Side-chain changes in a minibinder against a GntR family transcriptional regulator

The starting design is a helical, 70-residue minibinder modelled against a GntR family transcriptional regulator from Nocardioides szechwanensis. All structures and binding effects described here are computed, not measured.

Target: MGLVASRRRVGVTVQPRADWHVFDPLLIRWRLDSSERSAQLLSLSELRRGFEPVAASLAAERATAEQCAALASAASDLVVHGRSGDLEAYLEADVVFHRTLLAASGNEMLRSLAGVVSEILAGRTHHGLMPSSPNPQAIALHDAVARTVRDRDPAAAEAAMREIIDEAAAAMRAELDG

Starting design: SREEELEELKTLFIKYLFLAENDDEVERLVRHFMQLVNASKEETEEKVREALEFKRKGGSPEDFLKRFFQ

In silico complex, binder last:
């Protein structure tokens, strides 16, 4: 008679956006792979501008010799892969560069943001927002960051990193508009 | 709309579930999705076990997805 069996269901109500863990790298990855990609990239560019230049300034004061060498090596890899047009290898070098920089800041809060930065860089590459030939000015600016960190010049390191982020944001806006 | 948002989240979950290469990735993806759709702790653990079983043993993706999203 009452033979209807009820089934459990996955919840059908998406959490309000205010409850989303917006710094979770997995959520960032999903939003970059969604209809929200453009808005997410622009929002993340604003975030990067707020902390990565500071991380570069601190790295100029605190980086170990090993970290300075790692930054220089990653910057050199960007030259090689930028010339070859191997965008996946370029991405790997870029992730290494920024992860090393965040760690070299000596601030564990900034180091913990490496996953966020990695997802931003990967999202740009994997969703066609990198030119087929990476901008030579962007590559040169990474070398400038590596050099100014090694030379213990916090203001120059901060300025160079800010230029990297501003160039990336402008390039992404151009690709989204075009 | 909330309906379009849910469908987009489901699509992303499916994509990344099939790309996942190990149990830790599968578990993380399921917990992430279930949290976004405001599922109970008990329902979440059930879906984690179900997804792990599917990835380990295989079977019909269509049948798994129908049951998972019921």
């Amino acid at each position: 008679m009452g033979l209807v069996a009820s089934r459990r269901r996955v919840g059908v109500t998406v959490q309000p956006r205010a409850d989303w863990h917006v710094f979770d790298p997995l959520l960032i990855r999903w939003r970059l792979d969604s209809s929200e990609r453009s808005a997410q990239l622009l929002s993340l560019s604003e975030l990067r501008r707020g902390f990565e230049p500071v991380a570069a300034s601190l790295a100029a004061e605190r980086a170990t010799a090993e970290q300075c060498a790692a930054l220089a090596s990653a910057a050199s890899d960007l030259v090689v892969h930028g010339r070859s047009g191997d965008l996946e290898a370029y991405l790997e070098a870029d992730v290494v560069f920024h992860r090393t920089l965040l760690a070299a800041s000596g601030n564990e809060m900034l180091r913990s943001l490496a996953g966020v930065v990695s997802e931003i860089l990967a999202g740009r590459t994997h969703h066609g927002l990198m030119p087929s030939s990476p901008n030579p000015q962007a590559i040169a600016l990474h070398d400038a960051v590596a050099r100014t960190v090694r030379d213990r010049d916090p203001a120059a390191a901060e300025a160079a990193m800010r230029e990297i982020i501003d160039e990336a944001a402008a390039a992404m806006r151009a690709e989204l508009d075009g | 709309s909330r309906e379009e948002e849910l469908e987009e989240l489901k699509t992303l979950f499916i994509k990344y579930l099939f790309l996942a290469e190990n149990d830790d990735e599968v578990e993380r993806l399921v917990r992430h999705f279930m949290q976004l759709v405001n599922a109970s702790k008990e329902e979440t653990e059930e879906k984690v076990r179900e997804a792990l079983e599917f990835k380990r043993k295989g079977g019909s993706p269509e049948d798994f997805l129908k049951r998972f999203f019921q």

The binder's first two helices surround target W30, which meets binder L9, L12, F13, Y16, L29, H32, F33 and L36. Helix 1 also makes polar contacts with target R17, D33 and S35, while helices 2 and 3 touch a target loop running through V10 and Q15. Changes are always to the binder, and each variant is compared with the working design, the best one so far.

1. The first change is Y16F, in helix 1, where the tyrosine lies against target R29 and W30 and hydrogen-bonds to D33. The binder is now predicted to bind far less readily, and no reliable placement emerges. Phenylalanine lacks only the hydroxyl, so the bond to D33 is probably important.

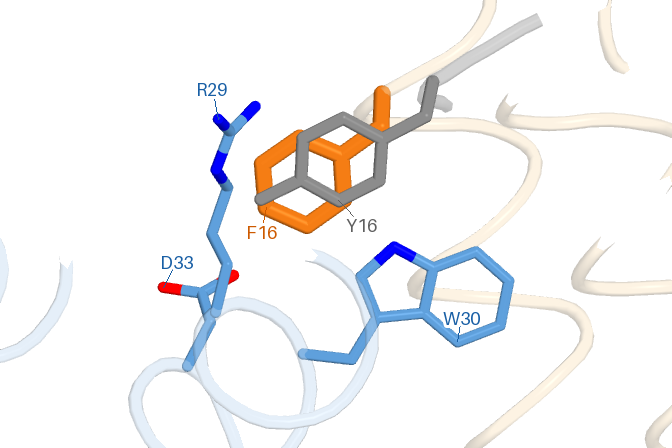
Y16F beside target R29, W30 and D33, with the old side chain gray, the new one orange and target residues blue. These views use one predicted model apiece and draw its polar contacts as dashes; the description keeps to bonds found in a majority of the models.

2. This variant combines E5Q, L36F and E42Q. E5 forms a salt bridge with target R17 and sits near E36, while E42 has no lasting contact. L36, in helix 2, nestles against target W20, L27 and W30 and shares a backbone hydrogen bond with Q15. Computed affinity declines sharply, leaving the binding mode uncertain. The lost salt bridge or crowding by the phenyl ring could be responsible.

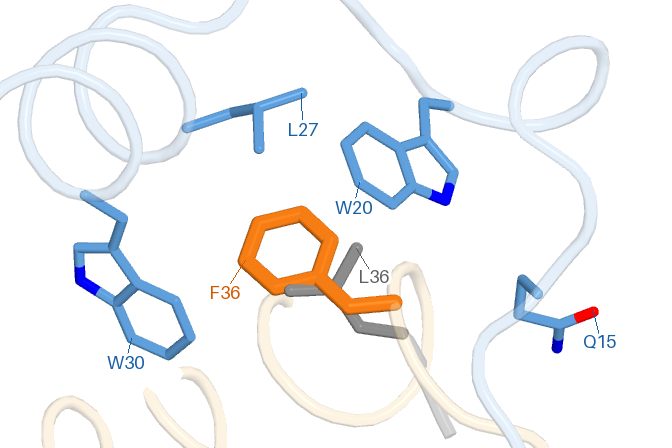
L36F with target Q15, W20, L27 and W30.

3. Three changes are made: E8Q, F13M and V37L. E8 touches target S34 and hydrogen-bonds to S35, F13 rests on W30, and V37 meets G11. The predicted outcome is a large decline, with no dependable model of the complex. Losing the charge near S35 or the ring against W30 may matter, but the effects cannot be separated.

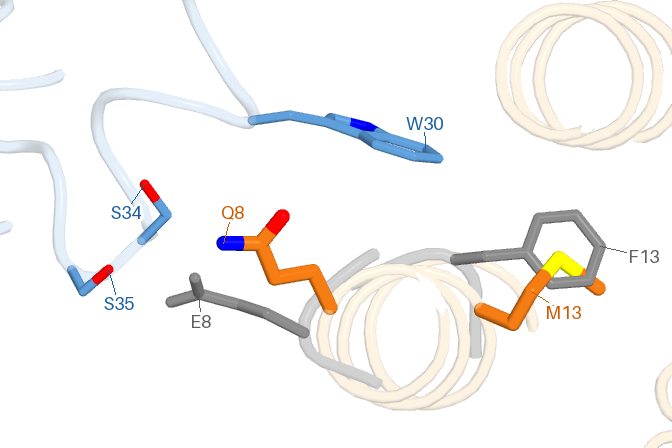
E8Q and F13M, overlaid on the working design's pose, with target W30, S34 and S35.

4. L36A shortens the leucine lying among target W20, L27 and W30. The binder is expected to bind less readily, and its position becomes uncertain. Alanine can still make the backbone bond to Q15, so the loss probably comes from leaving a hydrophobic hollow unfilled.

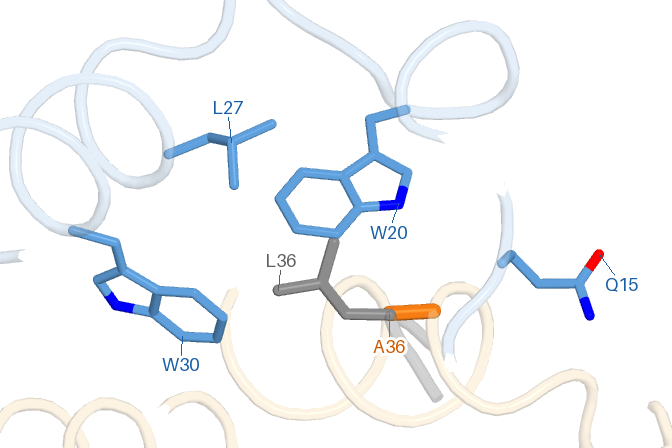
L36A with target Q15, W20, L27 and W30.

5. This variant carries Q35S, E43D and Q70E. Q35 hydrogen-bonds to target Q15, E43 in helix 3 bonds to the backbone of V10, and the terminal Q70 grazes R9 and V10. In silico, affinity is on par with the working design, which is retained. S35 only brushes target Q15, D43 brushes R9, and E70 lies loosely along S6 to R9. The original hydrogen bonds appear dispensable, perhaps because water can replace them.

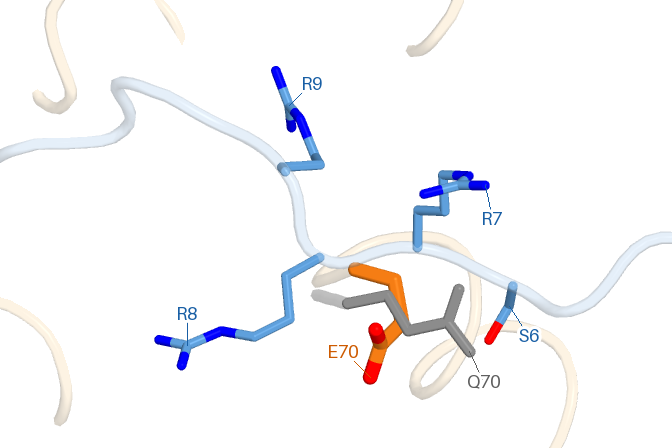
Q70E with target S6, R7, R8 and R9.

6. The changes are L12V, K15T and N38D. In helix 1, L12 contacts target W30 and D33, and K15 forms a salt bridge with D33; the loop residue N38 touches Q15. Predicted binding falls steeply, and no trustworthy pose is found. The broken salt bridge may contribute, as may two beta-branched residues that suit a helix poorly.

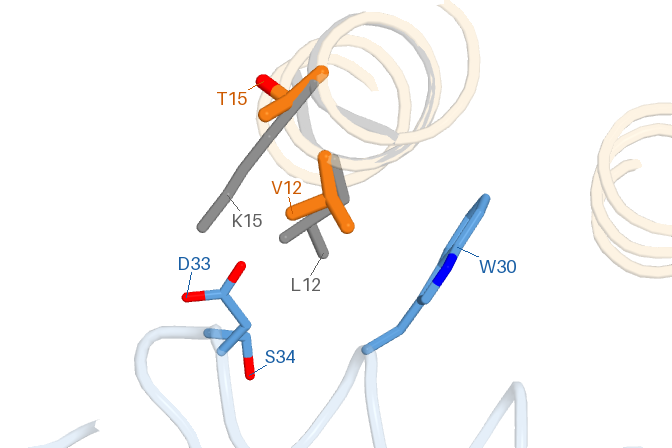
L12V and K15T, overlaid on the working design's pose, with target W30, D33 and S34.

7. H32L replaces a helix 2 histidine that lies against target L26, L27 and W30. The binder is now predicted to bind more readily, and this variant becomes the working design. Leucine keeps the same neighbours and probably suits their nonpolar surface better than a polar imidazole does. Nearby, binder Q35 trades a hydrogen bond to target Q15 for one to the D19 backbone, and also reaches H21.

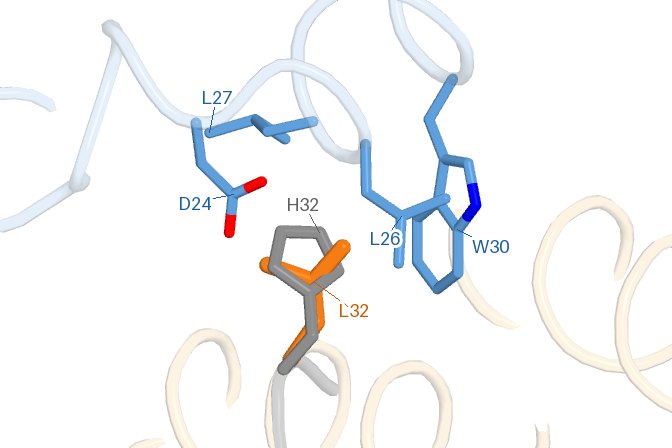
H32L with target D24, L26, L27 and W30.

8. E50D shortens a helix 3 residue that has no persistent target contact. Computed affinity is level with the working design, and the change is not kept. Aspartate preserves the charge and likewise stays clear of the target.

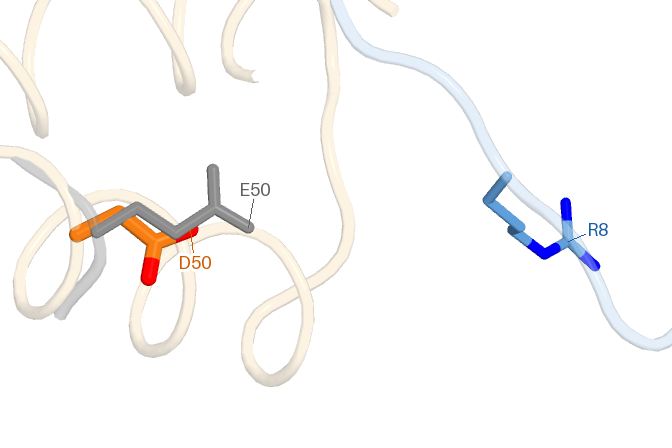
E50D with target R8.

9. Y16L, L29E and V37D are made together. Y16 contacts target R29, W30 and D33, L29 leans on L26 and W30, and V37 now touches V12. The modelled outcome is a large decline, without a credible placement. The bond to D33 is again removed, and two carboxylates are introduced beside nonpolar surfaces; any of these could be costly.

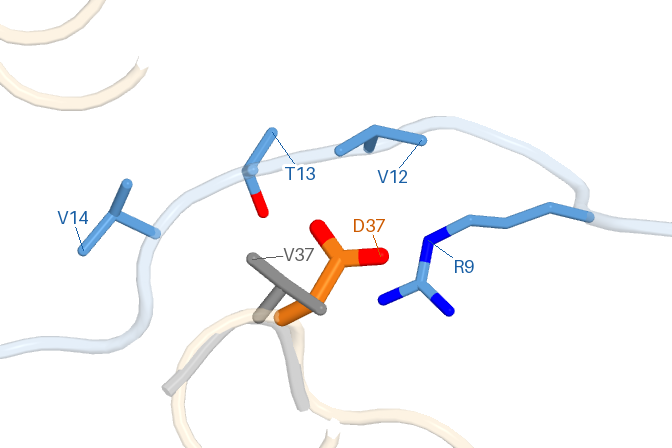
V37D, overlaid on the working design's pose, with target R9, V12, T13 and V14.

10. L12F enlarges the helix 1 residue touching target W30 and D33. The binder is expected to bind about as before, so the working design stands. The ring meets target R29 and W30, and binder L9 gains contact with W30, but E8 loses its hydrogen bond to the S35 backbone and E5 leaves V14. These gains and losses may cancel.

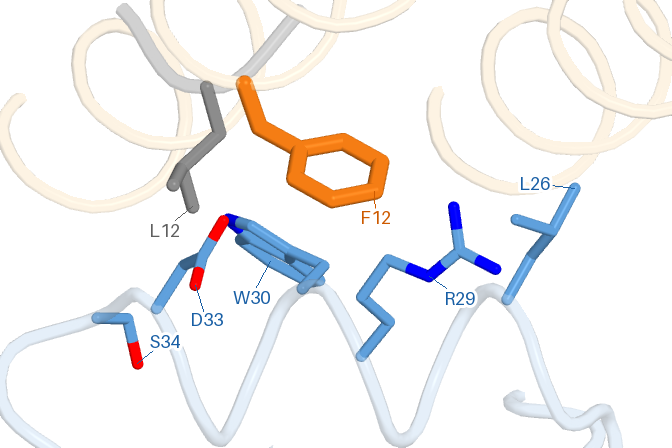
L12F with target L26, R29, W30, D33 and S34.

11. This variant combines L29S, Q35K and K47M. L29 rests on target L26 and W30, Q35 engages Q15, D19 and H21, and K47 has no stable contact in the working design. In silico, affinity improves greatly, and all three changes are carried forward. S29 only skims L26 and W30, K35 lies against H21, and M47 remains out of contact. Binder F68 and F69, in helix 4, newly settle against target V10. That added nonpolar contact may help, as may a positive charge near target D19, but no single change can be credited.

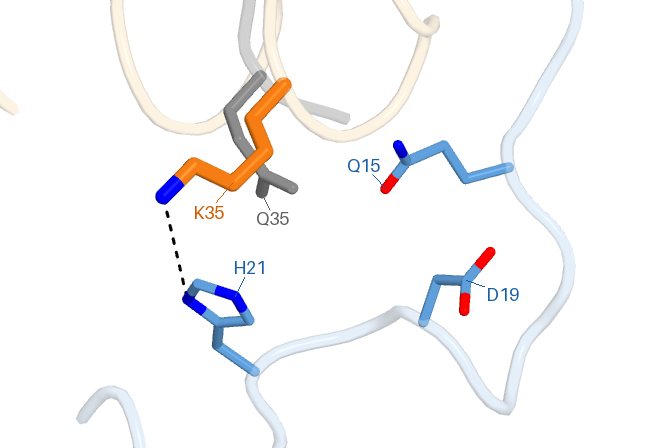
Q35K with target Q15, D19 and H21.

12. F13P replaces a helix 1 ring that rests on target W30. Predicted binding drops sharply, and the complex can no longer be modelled with confidence. Proline removes the aromatic contact, as methionine did in variant 3, and probably also distorts the helix.

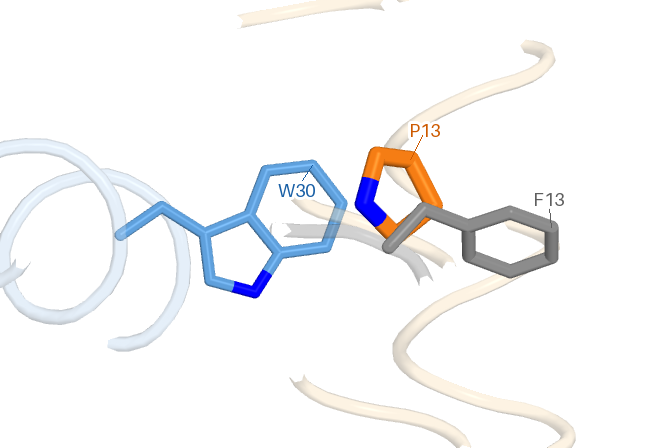
F13P with target W30.

13. The changes are R2K, F69Y and Q70K. R2 grazes target T13 and V14, F69 covers V10 and V12, and Q70 grazes R9. The binder is predicted to bind as before, and none is kept. K2 still brushes V14, Y69 retains V10 and hydrogen-bonds to the G11 backbone, and K70 lies against the like-charged R7. Repulsion there might offset the new bond, or both may matter little.

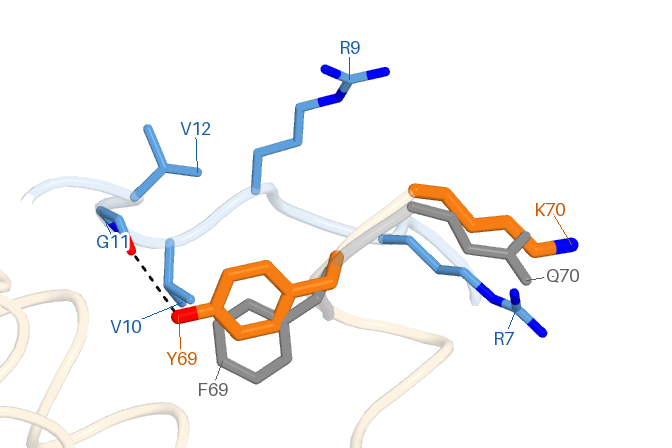
F69Y and Q70K with target R7, R9, V10, G11 and V12.

14. F69Y is now combined with R28E and E46M. Besides the contact of F69 with target V10 and V12, R28 lightly touches L26 and E46 lightly touches S6. Computed affinity matches the working design, which remains in place. Y69 keeps both valines, E28 stays marginal, and M46 reaches target R8. Either aromatic ring seems adequate at position 69.

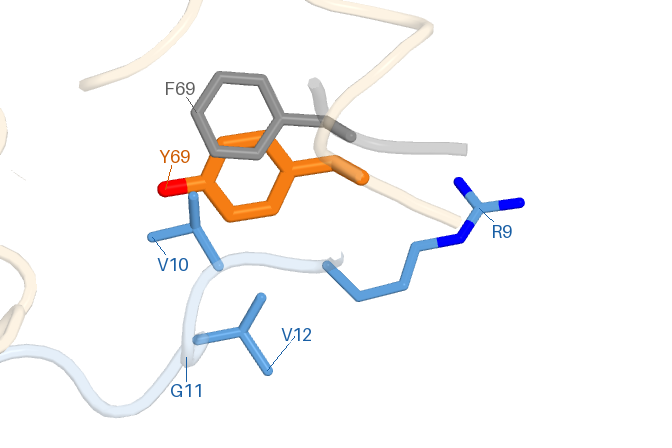
F69Y with target R9, V10, G11 and V12.

15. Three changes are made: R28Y, L36T and F69D. R28 skims target L26, L36 sits against W20 and L27, and F69 against V10 and V12. The predicted outcome is a decline. Y28 gains a hydrogen bond to target D24 and closer contact with L26. However, T36 loses L27 while keeping W20 and the Q15 backbone bond, and D69 leaves both valines. The lost nonpolar contacts probably outweigh the gains, consistent with L36A.

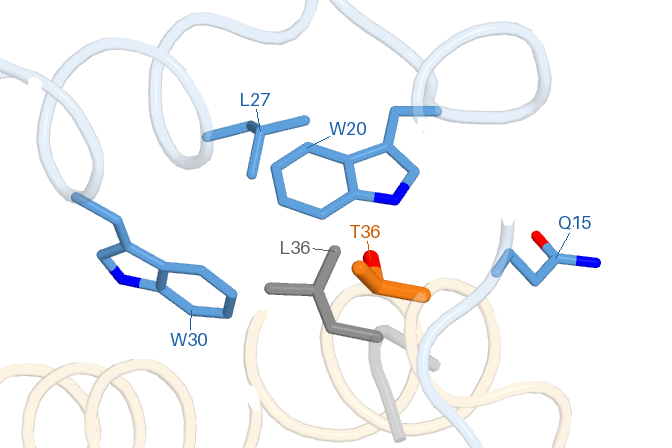
L36T with target Q15, W20, L27 and W30.

16. R67F replaces a helix 4 arginine that lies along target L3. The binder is expected to bind much as before, and the change is not adopted. The ring meets target S6 instead, apparently exchanging one peripheral contact for another.

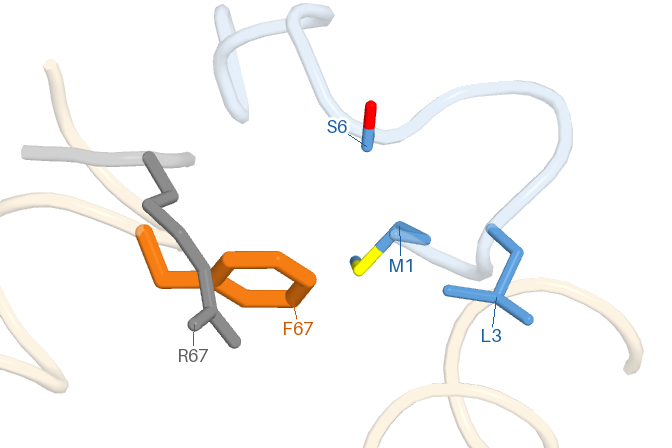
R67F with target M1, L3 and S6.

The best design overall is variant 11, carrying L29S, H32L, Q35K and K47M. It is predicted to bind far better than the starting design, with a confidently modelled interface.

Final design: SREEELEELKTLFIKYLFLAENDDEVERSVRLFMKLVNASKEETEEMVREALEFKRKGGSPEDFLKRFFQ

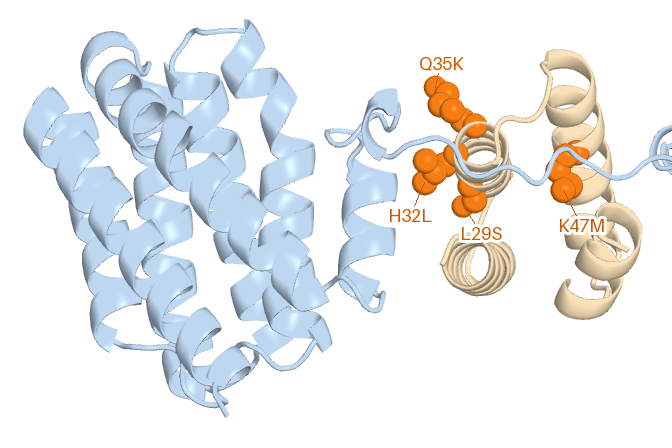
The final complex, with the target pale blue, the binder pale orange and side chains that differ from the start as orange spheres.

The predictions favor a binder that covers target W20, L26, L27 and W30 with nonpolar side chains: leucine at binder positions 32 and 36, phenylalanine at 13, and leucine or phenylalanine at 12. Beside this patch, they favor tyrosine at 16 to hydrogen-bond with target D33. The best design also keeps binder K15 paired with D33, E5 with R17 and E8 with S35, although these were never changed alone. It places aromatic rings at 68 and 69 against the target's V10 loop, with tyrosine tolerated at 69. Serine at 29, lysine at 35 and methionine at 47 are supported only as a set, while positions 2, 50, 67 and 70 appear permissive. The predictions argue against removing the Y16 hydroxyl, shrinking L36 or putting proline at 13 and, more tentatively, against enlarging L36 or placing acidic residues against the nonpolar patches.